Researcher: The target is the SecDF P1 head subdomain domain-containing protein from a Rhodospirillaceae bacterium.

Target sequence: MVPAPAAAQTYTSIIEPGSPEIAQTICARLRTLDLPNARVLPIAGGRLAVETNTADHPNINGATLAAVLTQPGVFGLHAASERPVEGLEERRPAHADAASVFVAPDAFVTNADLAGVQAVANQTDRAVVVVLSGQGSQRLQGSSATLVGRHLAVVVDDVVWDLQTVDAPIADGRLRFSASGADLGPVGLVAVLAGGPLPDGVHIVGSQLGSEDPGAVPTCTSN

Starting minibinder: NDDDDDDGSIRITIFPIRDGDGRPRLVALVRLGRTVAIFVLNDDDEESRREMIEFAREAVEELRR

Here is the predicted structure of the unmutated complex.
Amino acid sequence: MVPAPAAAQTYTSIIEPGSPEIAQTICARLRTLDLPNARVLPIAGGRLAVETNTADHPNINGATLAAVLTQPGVFGLHAASERPVEGLEERRPAHADAASVFVAPDAFVTNADLAGVQAVANQTDRAVVVVLSGQGSQRLQGSSATLVGRHLAVVVDDVVWDLQTVDAPIADGRLRFSASGADLGPVGLVAVLAGGPLPDGVHIVGSQLGSEDPGAVPTCTSN
Amino acid sequence: NDDDDDDGSIRITIFPIRDGDGRPRLVALVRLGRTVAIFVLNDDDEESRREMIEFAREAVEELRR
Repeated sequence: MVPAPAAAQTYTSIIEPGSPEIAQTICARLRTLDLPNARVLPIAGGRLAVETNTADHPNINGATLAAVLTQPGVFGLHAASERPVEGLEERRPAHADAASVFVAPDAFVTNADLAGVQAVANQTDRAVVVVLSGQGSQRLQGSSATLVGRHLAVVVDDVVWDLQTVDAPIADGRLRFSASGADLGPVGLVAVLAGGPLPDGVHIVGSQLGSEDPGAVPTCTSN
Repeated sequence: NDDDDDDGSIRITIFPIRDGDGRPRLVALVRLGRTVAIFVLNDDDEESRREMIEFAREAVEELRR
């Protein structure tokens, strides 16, 4: 029996609010995931219809796709402590078994400092590496030098993805961290960081199999 | 095209994107079965593109080990 080709279906997520900037960010995220038939279309009510082809993403479940479409993607490196300290704020960990972490409110490295990001997704390695711009690298080196013997935290959207002891100043402009977040995962995080931040409050109001009528809005250029 | 990844073959795709602010970036995807290695770098010049090719080659060798 020859297996039938998988029936290609359009999976549509309706997103609110919509704007050209939000559409461009979402499109960049989907392009990073190599979803060649993905489209981002304006629809009534100031919303977006995000269409993907189910044959294009067999390795991306619906929860991961929903997170990629909606998470703000605010990245930061923060001075941190395992213990409560005056001036540090508690943050939840991304890993279910990790303890809460206390972080400085202001990041010393942010999205603007990212020159690159990379990940390998397999059964044993869930790491992400961020690569900093020249200016970001100088900030990391300077701040990490003040943190020797203490900790830094990798924070995404107010959740601590990793807590690291700083053994020496970090001089190569790269930081490797664990990215085993529940829905987003390492590849999803790379896509989110590559596309850039979304404003708070972007959310899915509905989803369905089937397509919306095409609009005049920029589609993902992979087509 | 997707049929190329069925039994241990490695598929490499390199392509440009623009982020939400219009900044040009390069993406390299290396696939081997269920394993995906993904690299994103700012697309500043020809050296950035050469660096991406080298990252992709290193990823292929790491995935084959």

Modeller: Every structure and binding effect here is a computed prediction, and none has been measured.

Researcher: The binder's second strand grazes target Leu193 and Ala194 through Arg25, and rests on target Thr32 through Val27. What does Arg25→Trp + Val27→Gln do?

Modeller: The pair is predicted to be very harmful, leaving no reliable bound arrangement. Tryptophan may crowd the site, or polar glutamine may suit it less than valine, but the effects can't be separated. The starting design stays as the template, the best so far, on which each variant is built.

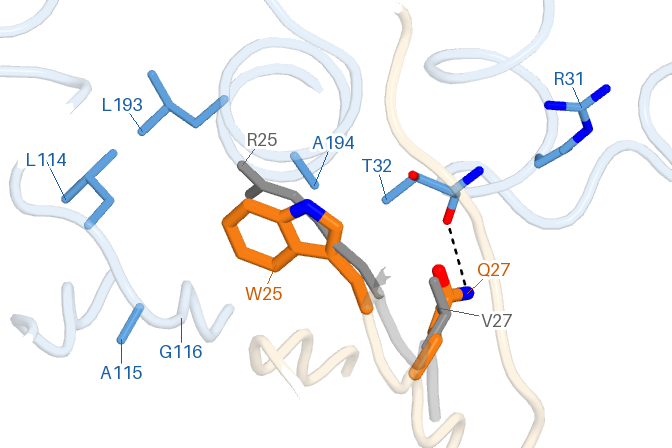
Arg25→Trp + Val27→Gln near target Thr32, Leu193 and Ala194, with old side chains gray, new ones orange and target residues blue. Only one of the repeated predictions is pictured each time, with dashes for its possible hydrogen bonds; only those that persist from model to model count as bonds in the text.

Researcher: On that strand, binder Leu29 lies against target Asp34. How about Leu29→Phe?

Modeller: It is predicted to be harmless, with no real gain. The ring also reaches target Leu33, while binder Asp19 loses its hydrogen bond to target Gln24. There seems to be room for bulk but little reward, so leucine stays.

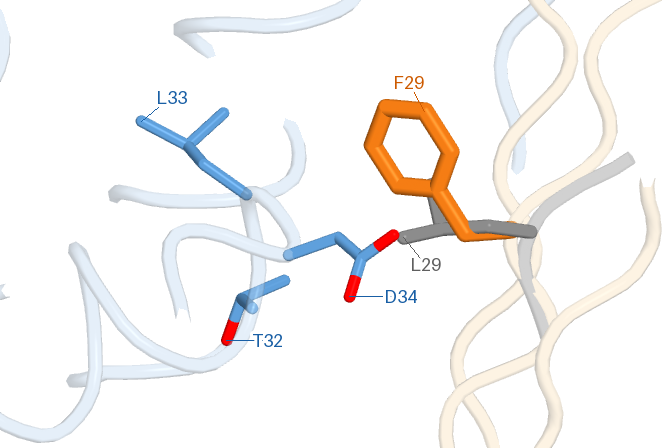
Leu29→Phe beside target Thr32, Leu33 and Asp34.

Researcher: Leu63, in the binder's helix, has no lasting contact with the target. What happens with Leu63→Gln?

Modeller: The prediction is that it is very harmful, and the binder finds no dependable placement. Target contacts don't explain this. Perhaps the nonpolar leucine helps hold the helix against the binder's own sheet.

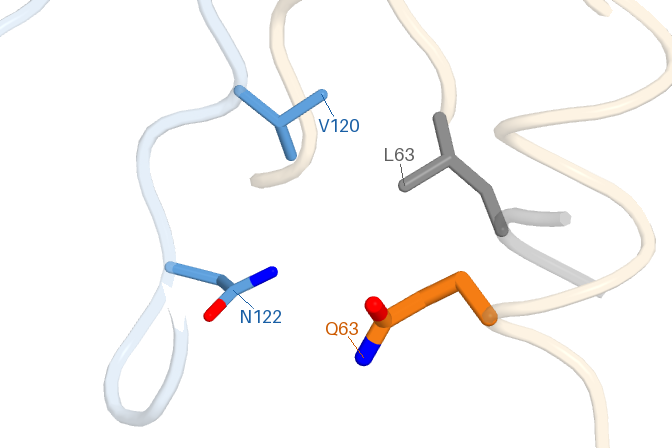
Leu63→Gln overlaid on the template's pose, with target Val120 and Asn122.

Researcher: Asp2, in the binder's acidic tail, also makes no steady target contact. And Asp2→Arg?

Modeller: This charge reversal is predicted to be harmless, but isn't kept. Arginine finds no stable partner either, which probably explains the indifference.

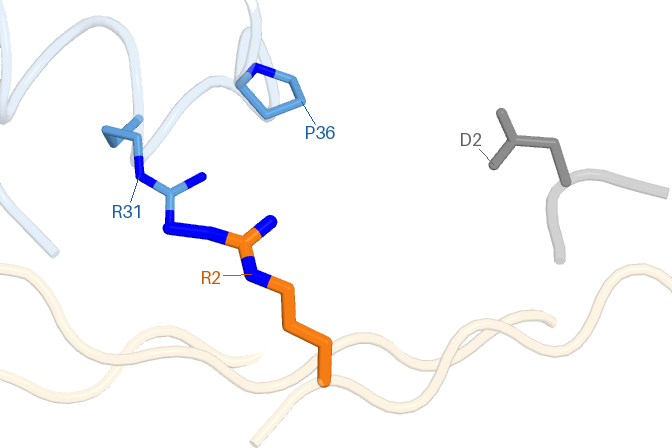
Asp2→Arg with target Arg31 and Pro36, the old binder overlaid on the new pose.

Researcher: Pro16, in the binder's first strand, hydrogen-bonds through its backbone to target Arg31. What about Pro16→Asn?

Modeller: The predicted effect is neutral, and proline stays. Asparagine makes the same bond, which as a main-chain interaction apparently needs no proline ring.

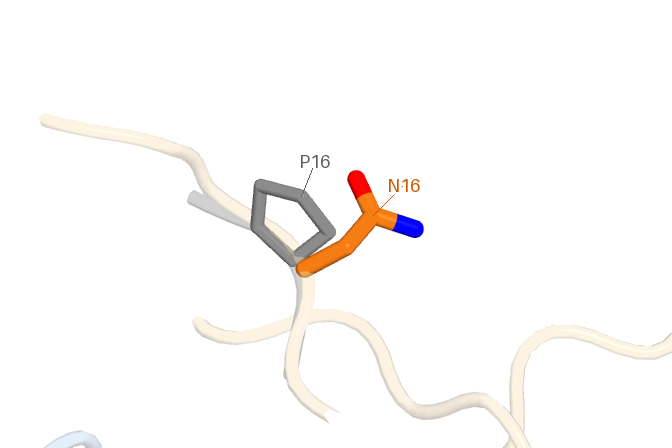
Pro16→Asn, with no target residue near enough to be drawn.

Researcher: Binder Asp19 touches target Gly195 and makes a backbone hydrogen bond to target Gln24. Ile38, in the binder's third strand, pairs with target Ala119 and nestles against it, Thr32 and Val190. How does Asp19→Glu + Ile38→Ser fare?

Modeller: Together they are predicted to be very harmful, with no trustworthy complex. Small, polar serine could leave a nonpolar patch uncovered, though the longer glutamate may also be responsible.

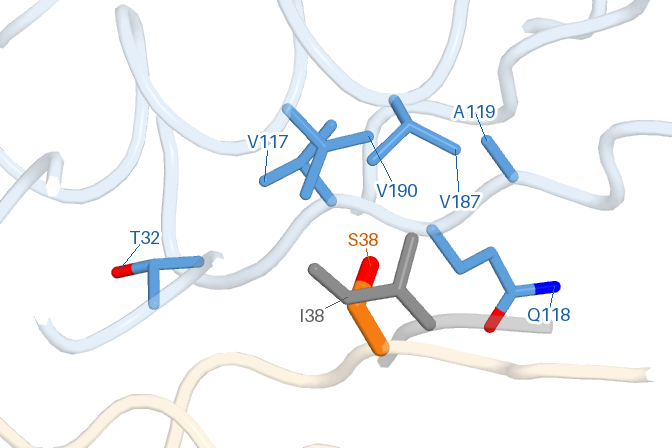
Ile38→Ser overlaid on the template's pose, near target Thr32, Ala119, Val187 and Val190.

Researcher: Binder Leu29 still sits on target Asp34. What does Leu29→Ile do?

Modeller: It is predicted to be helpful and joins the template. Isoleucine keeps that contact. Elsewhere, binder Phe39 gains target Val117 and binder Phe55 gains target Gln118, while binder Phe15 leaves target Thr32 and Asp34. Unlike leucine or phenylalanine, isoleucine branches next to the backbone, which may steady the strand.

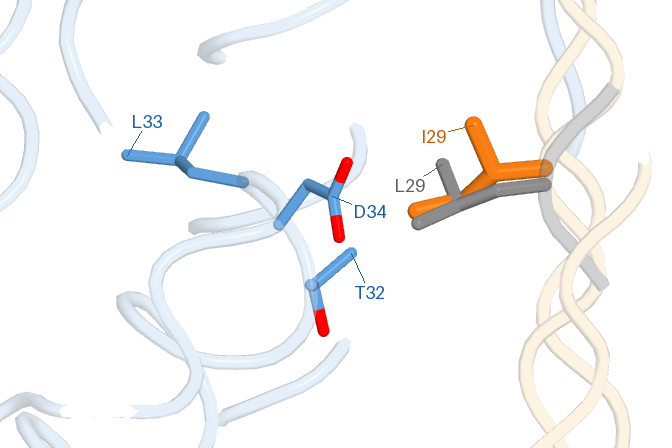
Leu29→Ile beside target Thr32, Leu33 and Asp34.

Researcher: Phe39, in the binder's third strand, now covers target Val117 and Gln118. And Phe39→Ile?

Modeller: Harmless is the prediction, with no advantage, so the template is unchanged. Isoleucine touches only Gln118, but the binder's helix engages further: Phe55 meets target Val131 and Arg174, and Glu58 forms a salt bridge with that arginine. These gains may offset the missing ring.

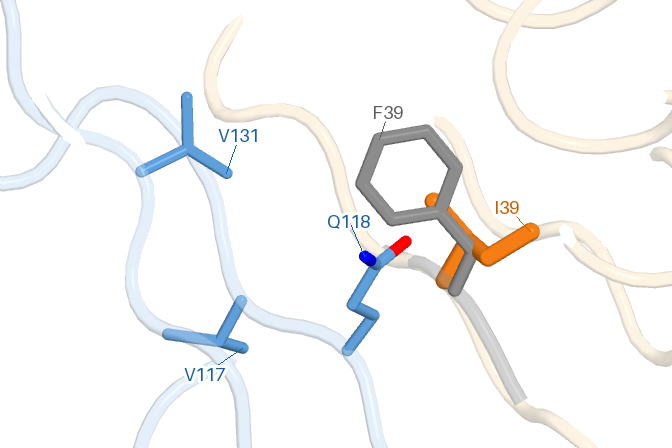
Phe39→Ile with target Val117, Gln118 and Val131.

Researcher: Earlier in that strand, binder Thr35 leans on target Asn122. What comes of Thr35→Asp?

Modeller: This edit is predicted to be helpful and is carried forward. Aspartate still touches Asn122, and a small polar group plausibly suits that loop. The contacts don't explain the gain, though: binder Ile17 picks up target Thr32, but binder Asp19 and Arg25 lose hydrogen bonds, and binder Glu62 nears the like-charged target Asp125.

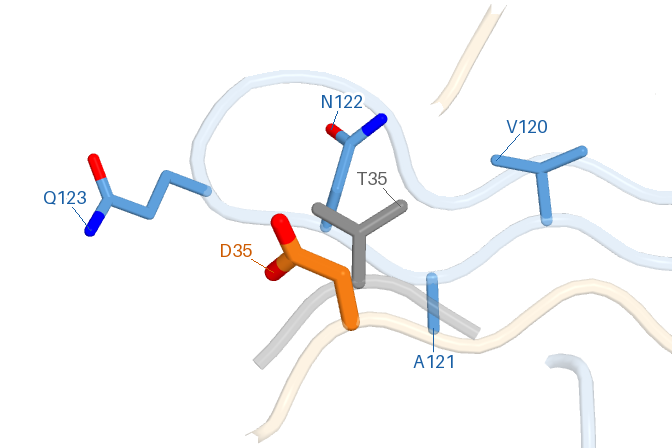
Thr35→Asp beside target Val120, Ala121, Asn122 and Gln123.

Researcher: Binder Ile38 contacts target Ala119 and Val190, and binder Phe39 contacts target Val117 and Gln118. What about Ile38→Phe + Phe39→Leu?

Modeller: The combination is predicted to be harmless and isn't adopted. Phe38 preserves the backbone pairing with Ala119 and reaches target Leu33, Val187 and Val190, while Leu39 retains only Gln118. The nonpolar patch seems able to take a larger group.

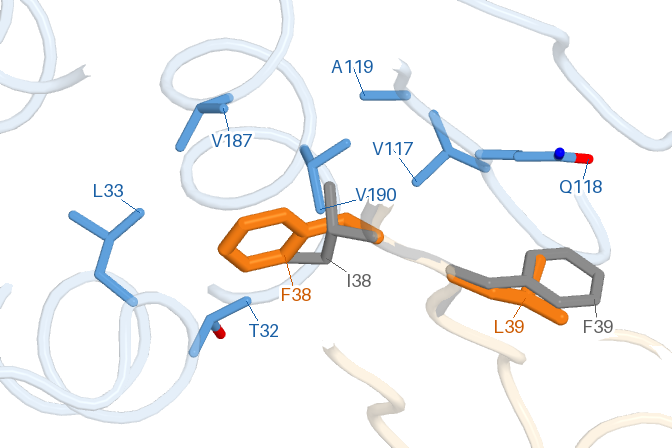
Ile38→Phe + Phe39→Leu among target Leu33, Gln118, Ala119, Val187 and Val190.

Researcher: Arg18, in the binder's first strand, just brushes target Ala28, and binder Phe39 remains on target Val117 and Gln118. How does Arg18→Trp + Phe39→Ile do?

Modeller: The pair is predicted to be helpful, and both enter the template. Trp18 lies on target Gln24, Ile39 keeps Gln118, and binder Ile17 shifts from target Thr32 to Ala28 and Ala194. The broad ring may seat the strand better on the target's helix. Phe39→Ile alone was neutral, but on an earlier template, so the credit can't firmly go to tryptophan.

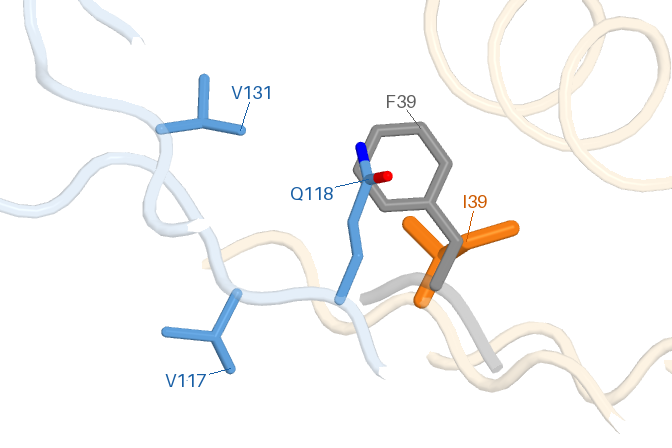
Phe39→Ile with target Val117, Gln118 and Val131.

Researcher: Gly20, in a binder loop, hydrogen-bonds through its backbone to target Thr25, and binder Asp35 touches target Asn122. What follows from Gly20→Asp + Asp35→Asn?

Modeller: That variant is predicted to be harmful. Asp20 bonds to the backbone of target Gly195 instead, and Asn35 stays on Asn122. Binder Ile17, Arg25 and Val40 all lose target Ala194. The loop may need glycine's flexibility, or the charge at binder position 35 may matter.

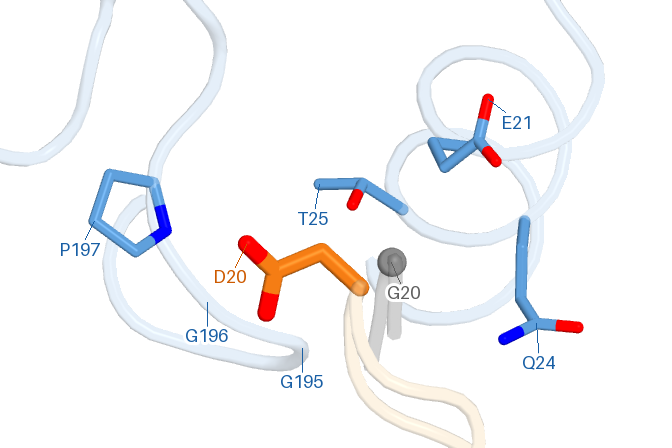
Gly20→Asp near target Gln24, Thr25, Gly195 and Gly196.

Researcher: Binder Ile17 sits among target Ala28, Arg31 and Ala194. And Ile17→Leu?

Modeller: Although the residues are isomers, the swap is predicted to be very harmful. Leucine keeps Ala28 and Arg31 but misses Ala194. Binder Trp18 and Asp19 both let go of target Gln24, and binder Arg34 reaches target Pro58 and Asn59, suggesting a shifted pose. Isoleucine's shape probably anchors this stretch.

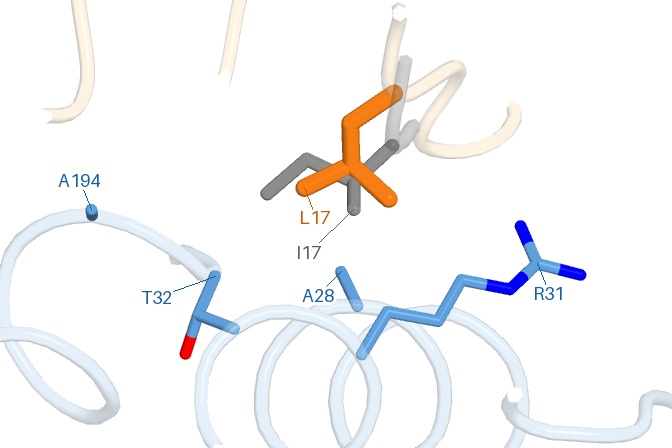
Ile17→Leu among target Ala28, Arg31, Thr32 and Ala194.

Researcher: Binder Ile38 now pairs with target Ala119 and touches target Val187. What does Ile38→Val do?

Modeller: It is predicted to be harmless, and isoleucine stays. Valine preserves both contacts, and binder Arg11 gains a salt bridge to target Asp34. With phenylalanine also tolerated, nonpolar character seems more important here than exact size.

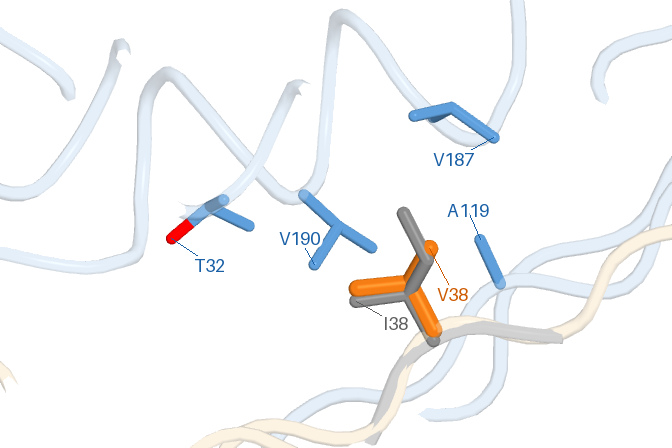
Ile38→Val near target Thr32, Ala119, Val187 and Val190.

Researcher: Binder Trp18 rests on target Gln24, and binder Asp35 on target Asn122. What about Trp18→Arg + Asp35→Pro?

Modeller: The predicted result is very harmful. Arg18 touches target Ser222 instead, Pro35 moves to target Asp34, and binder Glu62 leaves target Val120. Proline lacks a backbone amide hydrogen and may distort the third strand, but losing tryptophan could contribute too.

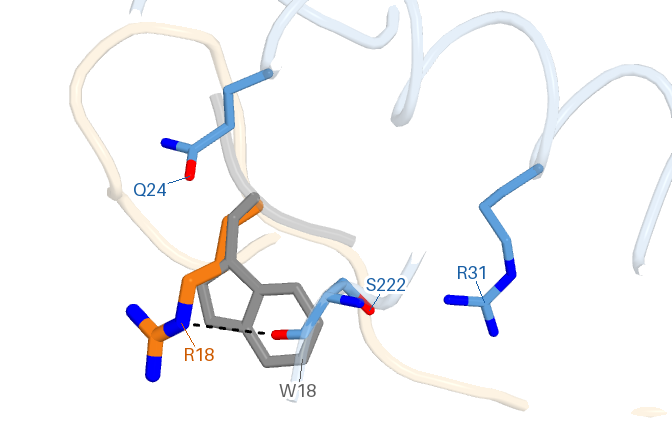
Trp18→Arg with target Gln24, Arg31 and Ser222.

Researcher: Which design comes out best overall?

Modeller: The template carrying Arg18→Trp + Leu29→Ile + Thr35→Asp + Phe39→Ile. It is predicted to be far better than the start, with a confidently modelled interface.

Final sequence: NDDDDDDGSIRITIFPIWDGDGRPRLVAIVRLGRDVAIIVLNDDDEESRREMIEFAREAVEELRR

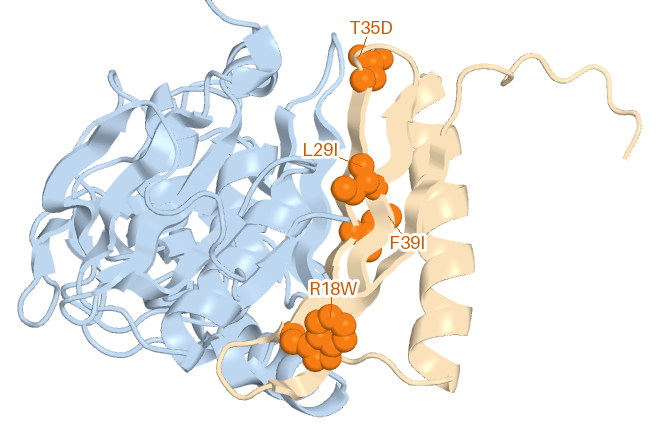
The whole final complex, target pale blue and binder pale orange, with side chains that differ from the start as orange spheres.

Researcher: So what does this target want from a binder?

Modeller: The predictions favor a binder that extends the target's sheet, with Val36, Ile38, Val40 and Asn42 pairing through their backbones with target Ala121, Ala119, Val117 and Ala115. Along that strand, they favor aspartate at 35 and nonpolar side chains at 38 and 39, where size is flexible.

Against the target's helices, they favor binder Ile17 specifically, accompanied by Trp18 and Gly20. Beside target Asp34, they favor isoleucine at binder position 29, with binder Arg31 supplying a salt bridge. The binder's helix adds Phe55 packing, plus salt bridges from Glu58 and Glu62 to target Arg174 and Arg176, though these residues weren't varied.

The predictions argue against leucine at binder position 17 and glutamine at 63. Trp25, Gln27, Glu19, Ser38, Asp20, Asn35 and Pro35 also warrant caution in the binder, although each appears only within a harmful pair.